Mutating an antibody Fv against an AMP-binding enzyme domain

The target is an AMP-binding enzyme C-terminal domain-containing protein from Filobacillus milosensis: MGVLSNRGGIFLIDHKGEQHHSDLHEIEEKIRNHPEVENVLVVSVPNPSDDEVLIAWVIKTNSSNITSKDLRNYCINQKFTQDKIPKYFEFISEYPMTPSGKVQKLKLMEKAKSLINNKNN

The starting Fv, with heavy (HC) and light (LC) chains each numbered sequentially: VH: QVQLVQSGSELKKPGASVKVSCKASGYTFTDSNMNWVRQAPGQGLEWMGWIRIKKGVPTYAQGFTGRFVFSLDTSVSTAYLQISSLKAEDTAVYYCARSEYGSSYDGYYFTHMDVWGQGTTVTVSS VL: DIQMTQSPSTLSASVGDRVTITCRASQSIYAFLAWYQQKPGKAPKLLIYKASSLQSGVPSRFSGSGSGTEFTLTISSLQPDDFATYYCQQSYKYPFTFGQGTKLEIK

In silico complex, binder last:
């Protein structure tokens, strides 16, 4: 039984009691090093057919034509373990933010849940 | 002590090149980004662009996409600005300034420049 | 490009005065705004980041407010050391443009 979190300071705990929060941060940092990635945020959402699904919300650099396939291949070449490679890479021009400019990760997670439901239909 | 120390002022003729250095100390060089800012005599501040140090990839403001090159030597924690084919209108003070990138709790970055070099005056005259 | 317009361009004030400088963005920049102080012959100094956060070591008489397109820098009681030129800068979208500056002069 785990505790779902929509913030970086609270984390999911699986049946083994392992902390997953540091894994998401590490995944983000590694993908963010890609020359054509301006920024990336990774969210984890439940999926009826899987335990968890990782979705990367990617802001490309200007003029970039990278694709989800390019980023998946990048993760493979950087020796990500299979469980740390985002299943989906979604491209976005800007993150949802509060008036103060704080990223609203809950909104990204809700969008990710909706996208997964559409893909399963 | 966090510090950026720039190379000394330069007097150049039109058509020459100049390379301004900016040596960082007192912090982990790769945990930040280096901005370059121009100030022509009697004028305001103009953001020229930055280089995201971990990536080694520069981003230039539109007016600076030709003769201006940002580069790094991470082994000596130094950023460089090279200006080729110097013109009289390149006469200015050039500042390096560091900013944080991707440093916030929510994976968000703030690009305010909290530490500045002392400036390097480049004078281009015939 | 996001244009940043400061007003006034020049402001004359006396020691002890409350001073307000305005910065307007041509489109929303949320709170991605910083304020800098520059004295002649010196590098700029960061005063305020994230529109309203005071940089370490900056006197508490400086404050910033605003979000979206309108921002203010306030000096609650002007001191002799505060006569300088002030710049705002947005950091929301490339290029990270400065305002044209506000020169604060002694009256």
């Amino acid at each position: 039984m785990g505790v779902l979190s929509n913030r970086g300071g609270i984390f999911l705990i699986d049946h083994k009691g392992e902390q997953h929060h540091s894994d998401l941060h590490e995944i983000e940092e590694k993908i963010r090093n890609h020359p054509e990635v301006e920024n990336v945020l990774v969210v984890s959402v439940p999926n009826p057919s899987d335990d968890e699904v990782l979705i990367a919300w990617v802001i490309k650099t200007n003029s970039s034509n990278i694709t989800s396939k390019d980023l998946r291949n990048y993760c493979i070449n950087q020796k990500f373990t299979q469980d740390k490679i985002p299943k989906y890479f979604e491209f976005i021009s800007e993150y949802p933010m509060t008036p103060s400019g704080k990223v609203q990760k809950l909104k990204l997670m809700e969008k990710a849940k909706s996208l997964i439901n559409n893909k399963n239909n | 002590q966090v510090q950026l120390v720039q190379s000394g002022s330069e007097l150049k003729k039109p058509g020459a090149s100049v390379k301004v250095s900016c040596k960082a100390s007192g912090y982990t060089f790769t945990d930040s980004n280096m901005n370059w800012v121009r100030q022509a005599p009697g004028q305001g501040l103009e953001w020229m662009g930055w280089i995201r140090i971990k990536k080694g990839v520069p981003t230039y403001a539109q007016g600076f996409t030709g003769r201006f090159v940002f580069s790094l030597d991470t082994s000596v924690s130094t950023a460089y600005l090279q200006i080729s084919s110097l013109k009289a209108e390149d006469t200015a003070v050039y500042y390096c300034a560091r900013s944080e990138y991707g440093s916030s709790y929510d994976g968000y970055y703030f690009t305010h420049m909290d530490v500045w070099g002392q400036g390097t005056t480049v004078t281009v005259s015939s | 490009d996001i244009q940043m317009t400061q007003s006034p361009s020049t402001l004359s004030a006396s020691v002890g005065d409350r001073v307000t400088i305005t910065c307007r963005a041509s489109q929303s920049i949320y709170a991605f705004l910083a304020w800098y102080q520059q004295k002649p012959g010196k590098a700029p100094k960061l005063l305020i980041y994230k529109a309203s956060s005071l940089q370490s070591g900056v006197p508490s008489r400086f404050s910033g407010s605003g979000s979206g397109t309108e921002f203010t820098l306030t000096i609650s009681s002007l001191q002799p050391d505060d006569f300088a030129t002030y710049y705002c800068q947005q950091s929301y979208k490339y290029p990270f443009t400065f305002g044209q500056g506000t020169k604060l002069e002694i009256k």

The structures here are computed rather than measured, so every effect on binding is a prediction.

What does HC Ser103Ile do in CDR-H3? It is predicted to be neutral. The serine has no stable target contact, while isoleucine rests against target Leu41, and in a shifted pose HC Gly107 forms a backbone hydrogen bond with target Val103. These contacts bring no evident gain, so the start remains the working design.

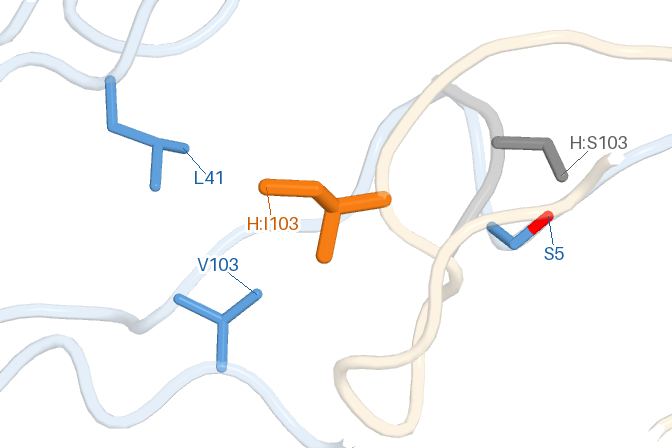
HC Ser103Ile near target Ser5, Leu41 and Val103, with the old side chain gray (overlaid on the new pose), the new one orange and target residues blue. Here and below, any dashes link polar atoms that lie close in one sampled model; the text follows the consensus of the predictions, so the two can differ.

What about HC Lys54Pro/Ser103Ile, which adds a CDR-H2 mutation? The modelled interface deteriorates sharply, and the variant cannot be placed reliably. HC Lys54 only grazes target Asn33, but since the isoleucine alone is tolerated, proline may be distorting the loop.

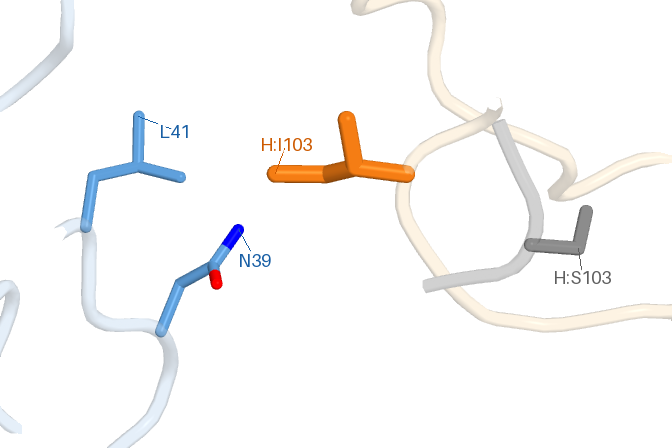
HC Ser103Ile near target Asn39 and Leu41, with the variant overlaid on the earlier pose.

How does HC Tyr101Arg/Thr111Arg fare in CDR-H3? The modelled interface improves greatly, and this becomes the working design. HC position 101 trades a hydrogen bond to the target's Glu38 backbone for a salt bridge with its helical Glu29, despite target Arg32 nearby. HC position 111, previously unengaged, forms a salt bridge with target Glu38. The pose shifts, bringing hydrogen bonds from HC Gly102 and Ser104 to target Arg32, and from the HC Ser104 backbone to target Asn39. Charge pairing plausibly seats the loop, though neither mutation can be credited alone.

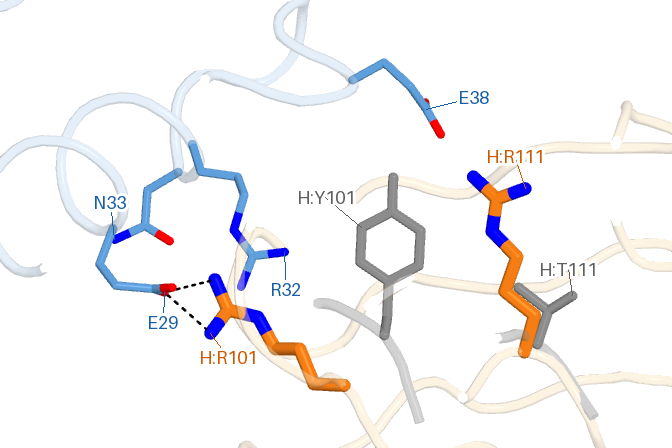
HC Tyr101Arg/Thr111Arg with target Glu29, Arg32, Asn33 and Glu38.

What follows from HC Ser104Ala/Arg111Ser? The pair is predicted to be deleterious. Alanine still touches target Leu41 but loses the serine's hydrogen bonds to target Arg32, Asn39 and Val40. The salt bridge from HC Arg111 also goes, so either loss could be responsible.

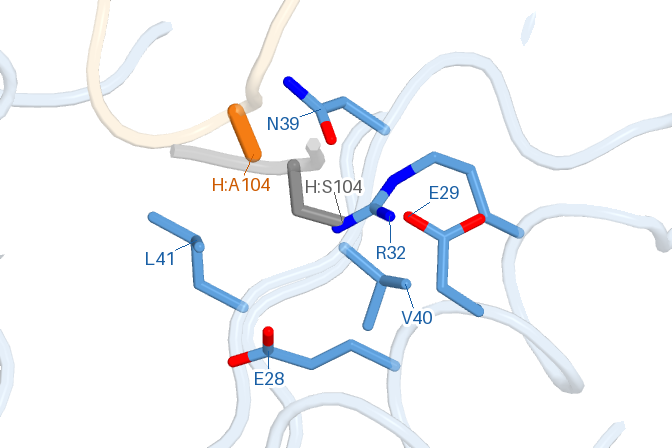
HC Ser104Ala with target Arg32, Asn39, Val40 and Leu41.

And HC Arg101Tyr/LC Tyr92Glu? The modelled interface deteriorates greatly. The restored tyrosine offers target Glu29 a hydrogen bond instead of a salt bridge. In CDR-L3, a hydrogen bond to target Glu94 gives way to a close pair of negative charges. Both changes plausibly worsen the electrostatic match.

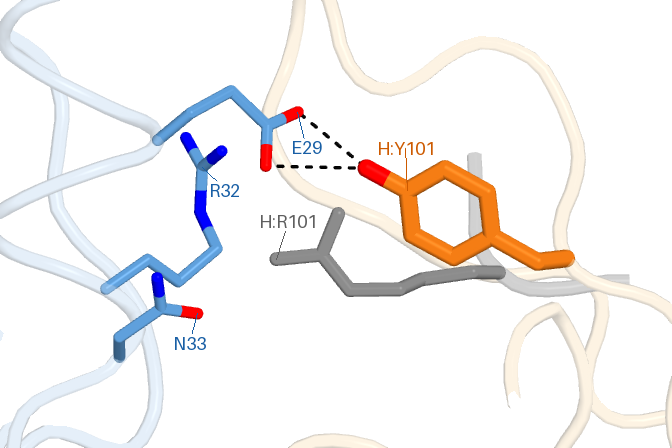
HC Arg101Tyr with target Glu29, Arg32 and Asn33.

Where does HC Ser104Asn/LC Tyr30Arg lead? It is predicted to be strongly deleterious. Asparagine keeps hydrogen bonds to target Arg32 and Val40 but merely leans on Asn39. In CDR-L1, the tyrosine covers target Met97, Thr98, Pro99 and Gly101, of which arginine retains only Met97. Its new salt bridge to target Glu94 apparently cannot repay the combined losses.

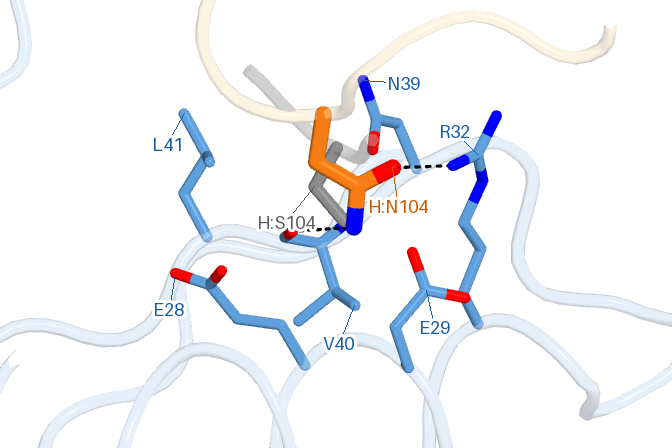
HC Ser104Asn with target Arg32, Asn39 and Val40.

What happens with HC Arg101Ser alone? The modelled interface deteriorates severely. The salt bridge to target Glu29 disappears, the pose moves, and hydrogen bonds break between HC Gly102 and target Arg32 and between HC Ser104 and target Asn39. The arginine seems to hold its neighbours in place.

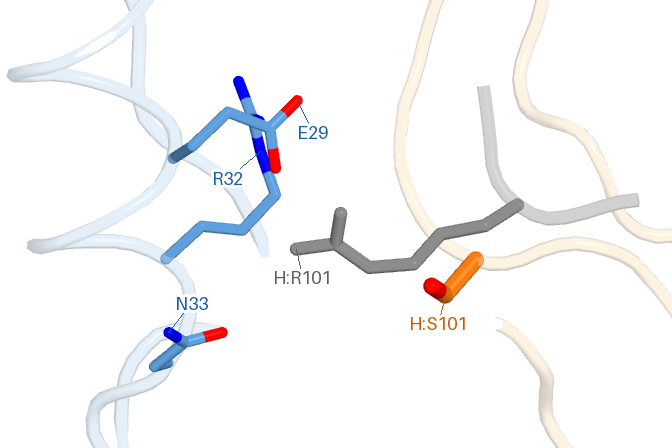
HC Arg101Ser with target Glu29, Arg32 and Asn33.

What does HC Arg52Gln do in CDR-H2? It is predicted to be beneficial and joins the working design. Arginine forms a salt bridge with target Glu38, which glutamine hardly reaches, while HC Tyr105 gains contact with target Ile10. With HC Arg111 already introduced near that glutamate, removing a charge may relieve crowding among positive groups, though the contacts do not establish this.

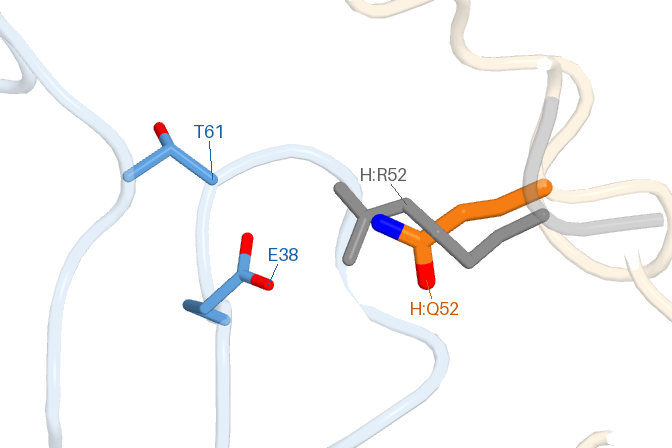
HC Arg52Gln with target Glu38 and Thr61.

How about HC Arg101Leu/Ser104Pro? This variant is predicted to be highly deleterious. Leucine loses the arginine's links to target Glu29 and Asn33. Proline, lacking both a hydroxyl and a backbone NH, makes none of the serine's hydrogen bonds, and the pose shifts. Either mutation could unseat the loop.

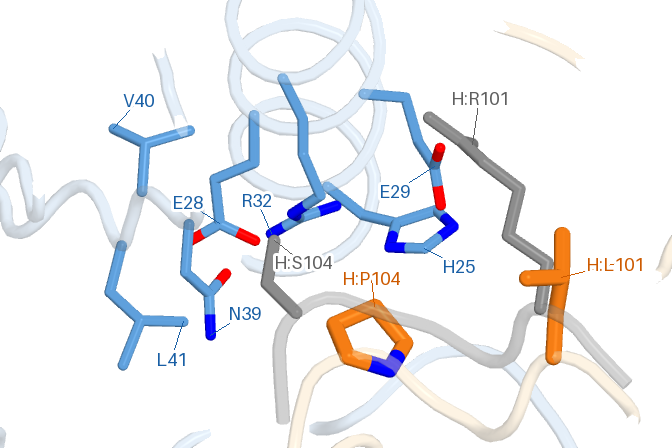
HC Arg101Leu/Ser104Pro with target Glu28, Glu29, Arg32, Asn39 and Val40.

What comes of LC Tyr30Ser/Phe32Gly in CDR-L1? The modelled interface deteriorates greatly. Both rings lie against the target loop from Met97 to Gly101, whereas serine only brushes it and glycine makes no lasting contact. This loop probably needs broad side chains to cover its methionine, proline and exposed backbone.

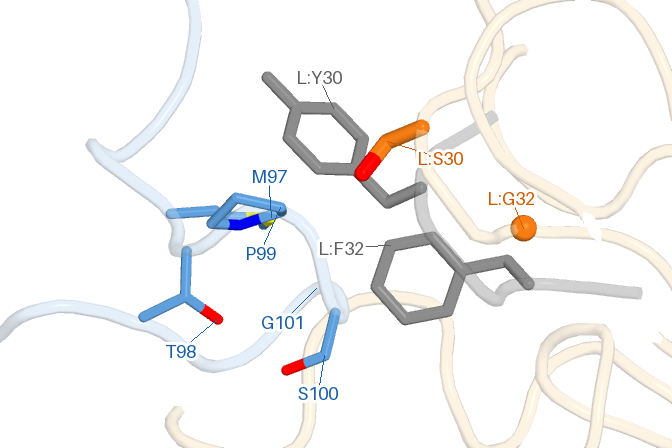
LC Tyr30Ser/Phe32Gly with target Met97 through Gly101.

What is the effect of HC Asp106Glu in CDR-H3? The modelled interface is essentially unchanged, and the mutation is not kept. Aspartate only skims target Arg7, and glutamate finds no regular partner. Packing of HC Tyr105 on target Ile10 and HC Tyr108 on target Met97 also lapses, without apparent cost.

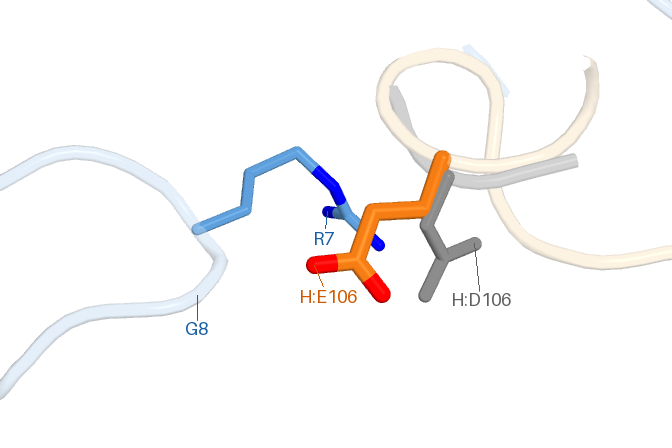
HC Asp106Glu with target Arg7 and Gly8.

And HC Gly102Tyr, in the same loop? It is predicted to be strongly deleterious. The glycine backbone hydrogen-bonds to target Arg32, while tyrosine makes only glancing contact there and at Glu29. HC Ser104 also loses its bonds to target Arg32 and Asn39, suggesting that the loop needs glycine's small size or backbone freedom.

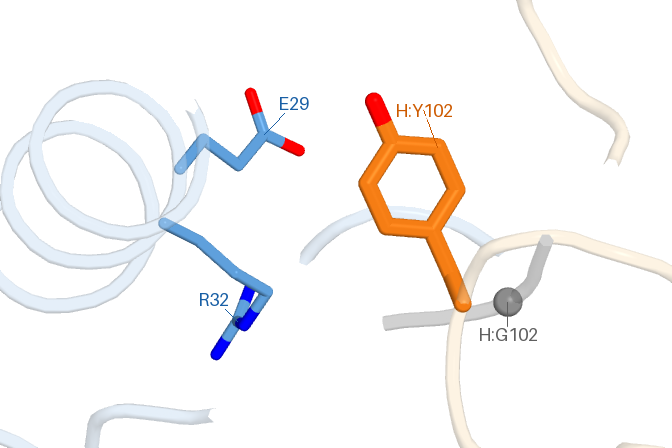
HC Gly102Tyr with target Glu29 and Arg32.

What does HC Tyr108Phe change? The prediction is neutral, so tyrosine stays. Either ring sits against target Tyr95 and Met97, and phenylalanine also reaches Val103. The hydroxyl appears dispensable on this hydrophobic patch.

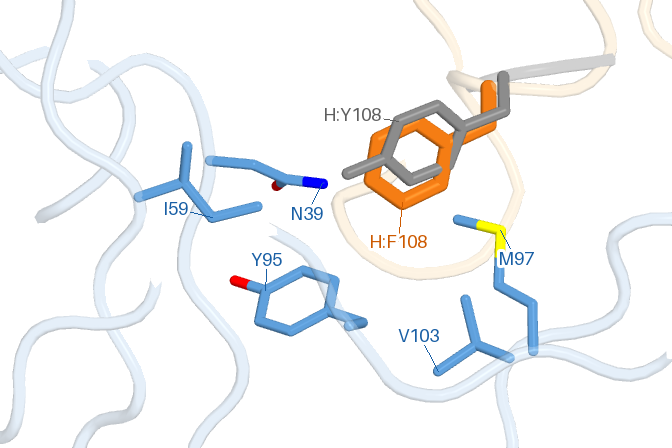
HC Tyr108Phe with target Tyr95, Met97 and Val103.

How does the same exchange fare as HC Tyr105Phe? Here the modelled interface deteriorates. The ring keeps target Leu41 but swaps target Ile10 for Val103. The hydroxyl has no identified hydrogen bond, and the Ile10 contact is lost harmlessly with HC Asp106Glu, so the contacts leave this result unexplained.

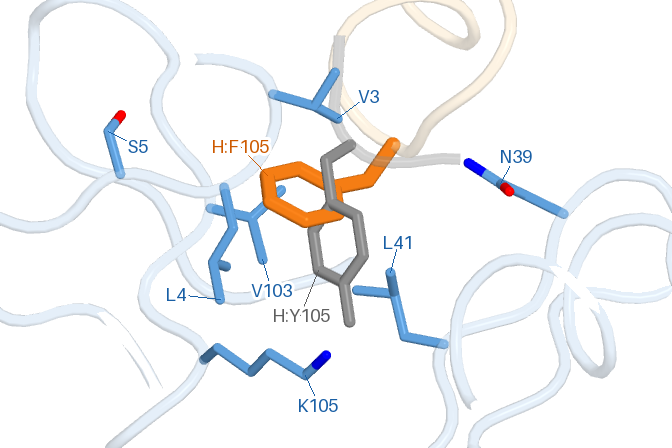
HC Tyr105Phe with target Asn39, Leu41 and Val103.

What about HC Lys55Ile/LC Tyr30Arg? The pair is predicted to be severely deleterious, and no dependable pose emerges. In the working design, the CDR-H2 lysine contacts target Asn33 and donates a hydrogen bond to the target's Val37 backbone, which an isoleucine side chain cannot do. The LC tyrosine ring is removed too, so the blame cannot be divided.

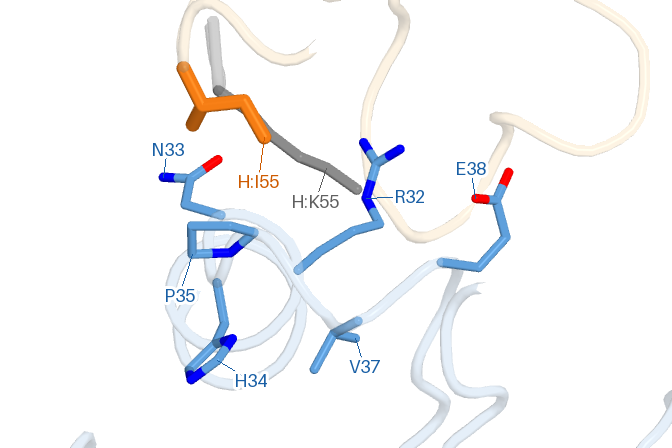
HC Lys55Ile near target Asn33, Pro35 and Val37, with the variant overlaid on the earlier pose.

What does HC Arg101Leu do by itself? The modelled interface deteriorates sharply. The links to target Glu29 and Asn33 vanish, the pose shifts, and HC Gly102 and Ser104 lose hydrogen bonds. Leucine thus does harm even without the proline, suggesting that hydrophobic bulk cannot replace charge and reach.

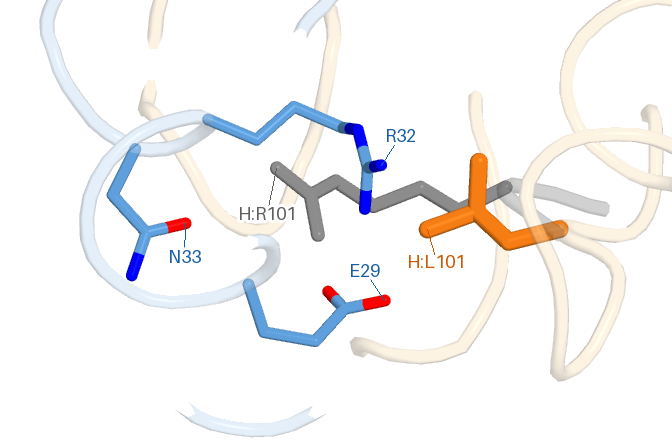
HC Arg101Leu with target Glu29, Arg32 and Asn33.

And a polar side chain there, HC Arg101Asn? It is predicted to be deleterious, though less so than leucine. Asparagine holds neither target Glu29 nor Asn33, and HC Gly102 and Ser104 again lose hydrogen bonds. The contacts do not clearly explain the milder penalty.

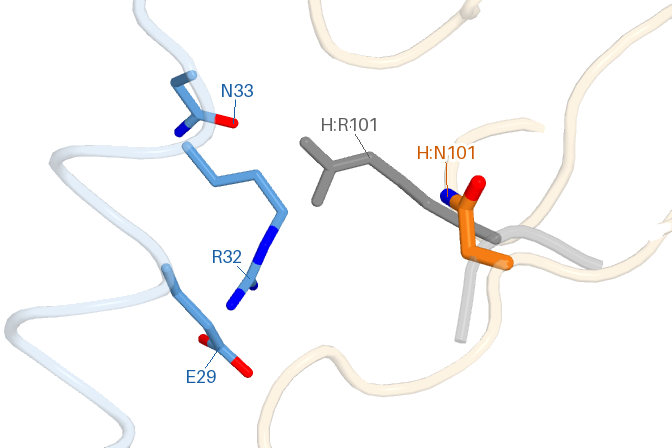
HC Arg101Asn with target Glu29, Arg32 and Asn33.

The best design overall carries HC Arg52Gln/Tyr101Arg/Thr111Arg, and its modelled interface improves greatly on the start: VH: QVQLVQSGSELKKPGASVKVSCKASGYTFTDSNMNWVRQAPGQGLEWMGWIQIKKGVPTYAQGFTGRFVFSLDTSVSTAYLQISSLKAEDTAVYYCARSERGSSYDGYYFRHMDVWGQGTTVTVSS VL: DIQMTQSPSTLSASVGDRVTITCRASQSIYAFLAWYQQKPGKAPKLLIYKASSLQSGVPSRFSGSGSGTEFTLTISSLQPDDFATYYCQQSYKYPFTFGQGTKLEIK

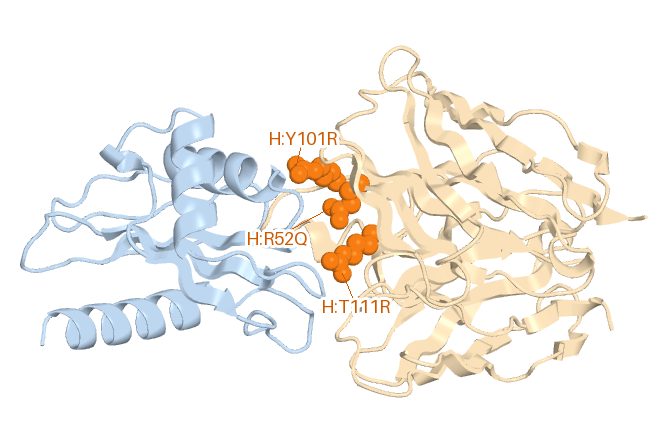
The final complex, with the target pale blue, the binder pale orange and HC Arg52Gln/Tyr101Arg/Thr111Arg as orange spheres.

What, then, does this target want? Around its Glu29, Arg32 and Asn39, the predictions favor a long positive side chain at HC 101, glycine at HC 102 and probably serine at HC 104, which is never mutated alone. They prefer glutamine to arginine at HC 52 when HC Arg111 is present, although that residue's own contribution is uncertain and its salt bridge is not among the final contacts.

Elsewhere they favor aromatic rings: LC Tyr30 and Phe32 over the target's Met97 loop, tyrosine at HC 105 against target Leu41, and tyrosine or phenylalanine at HC 108. Hydrogen bonds persist from HC Lys55 and Tyr109 to the target backbone, and from LC Tyr92 and Tyr94 to target Glu94 and Glu38 respectively. The predictions argue against losing the charge at HC 101, adding bulk at HC 102 or stripping the CDR-L1 rings. Paired mutations also cast doubt on proline at HC 54, isoleucine at HC 55 and an acid facing target Glu94.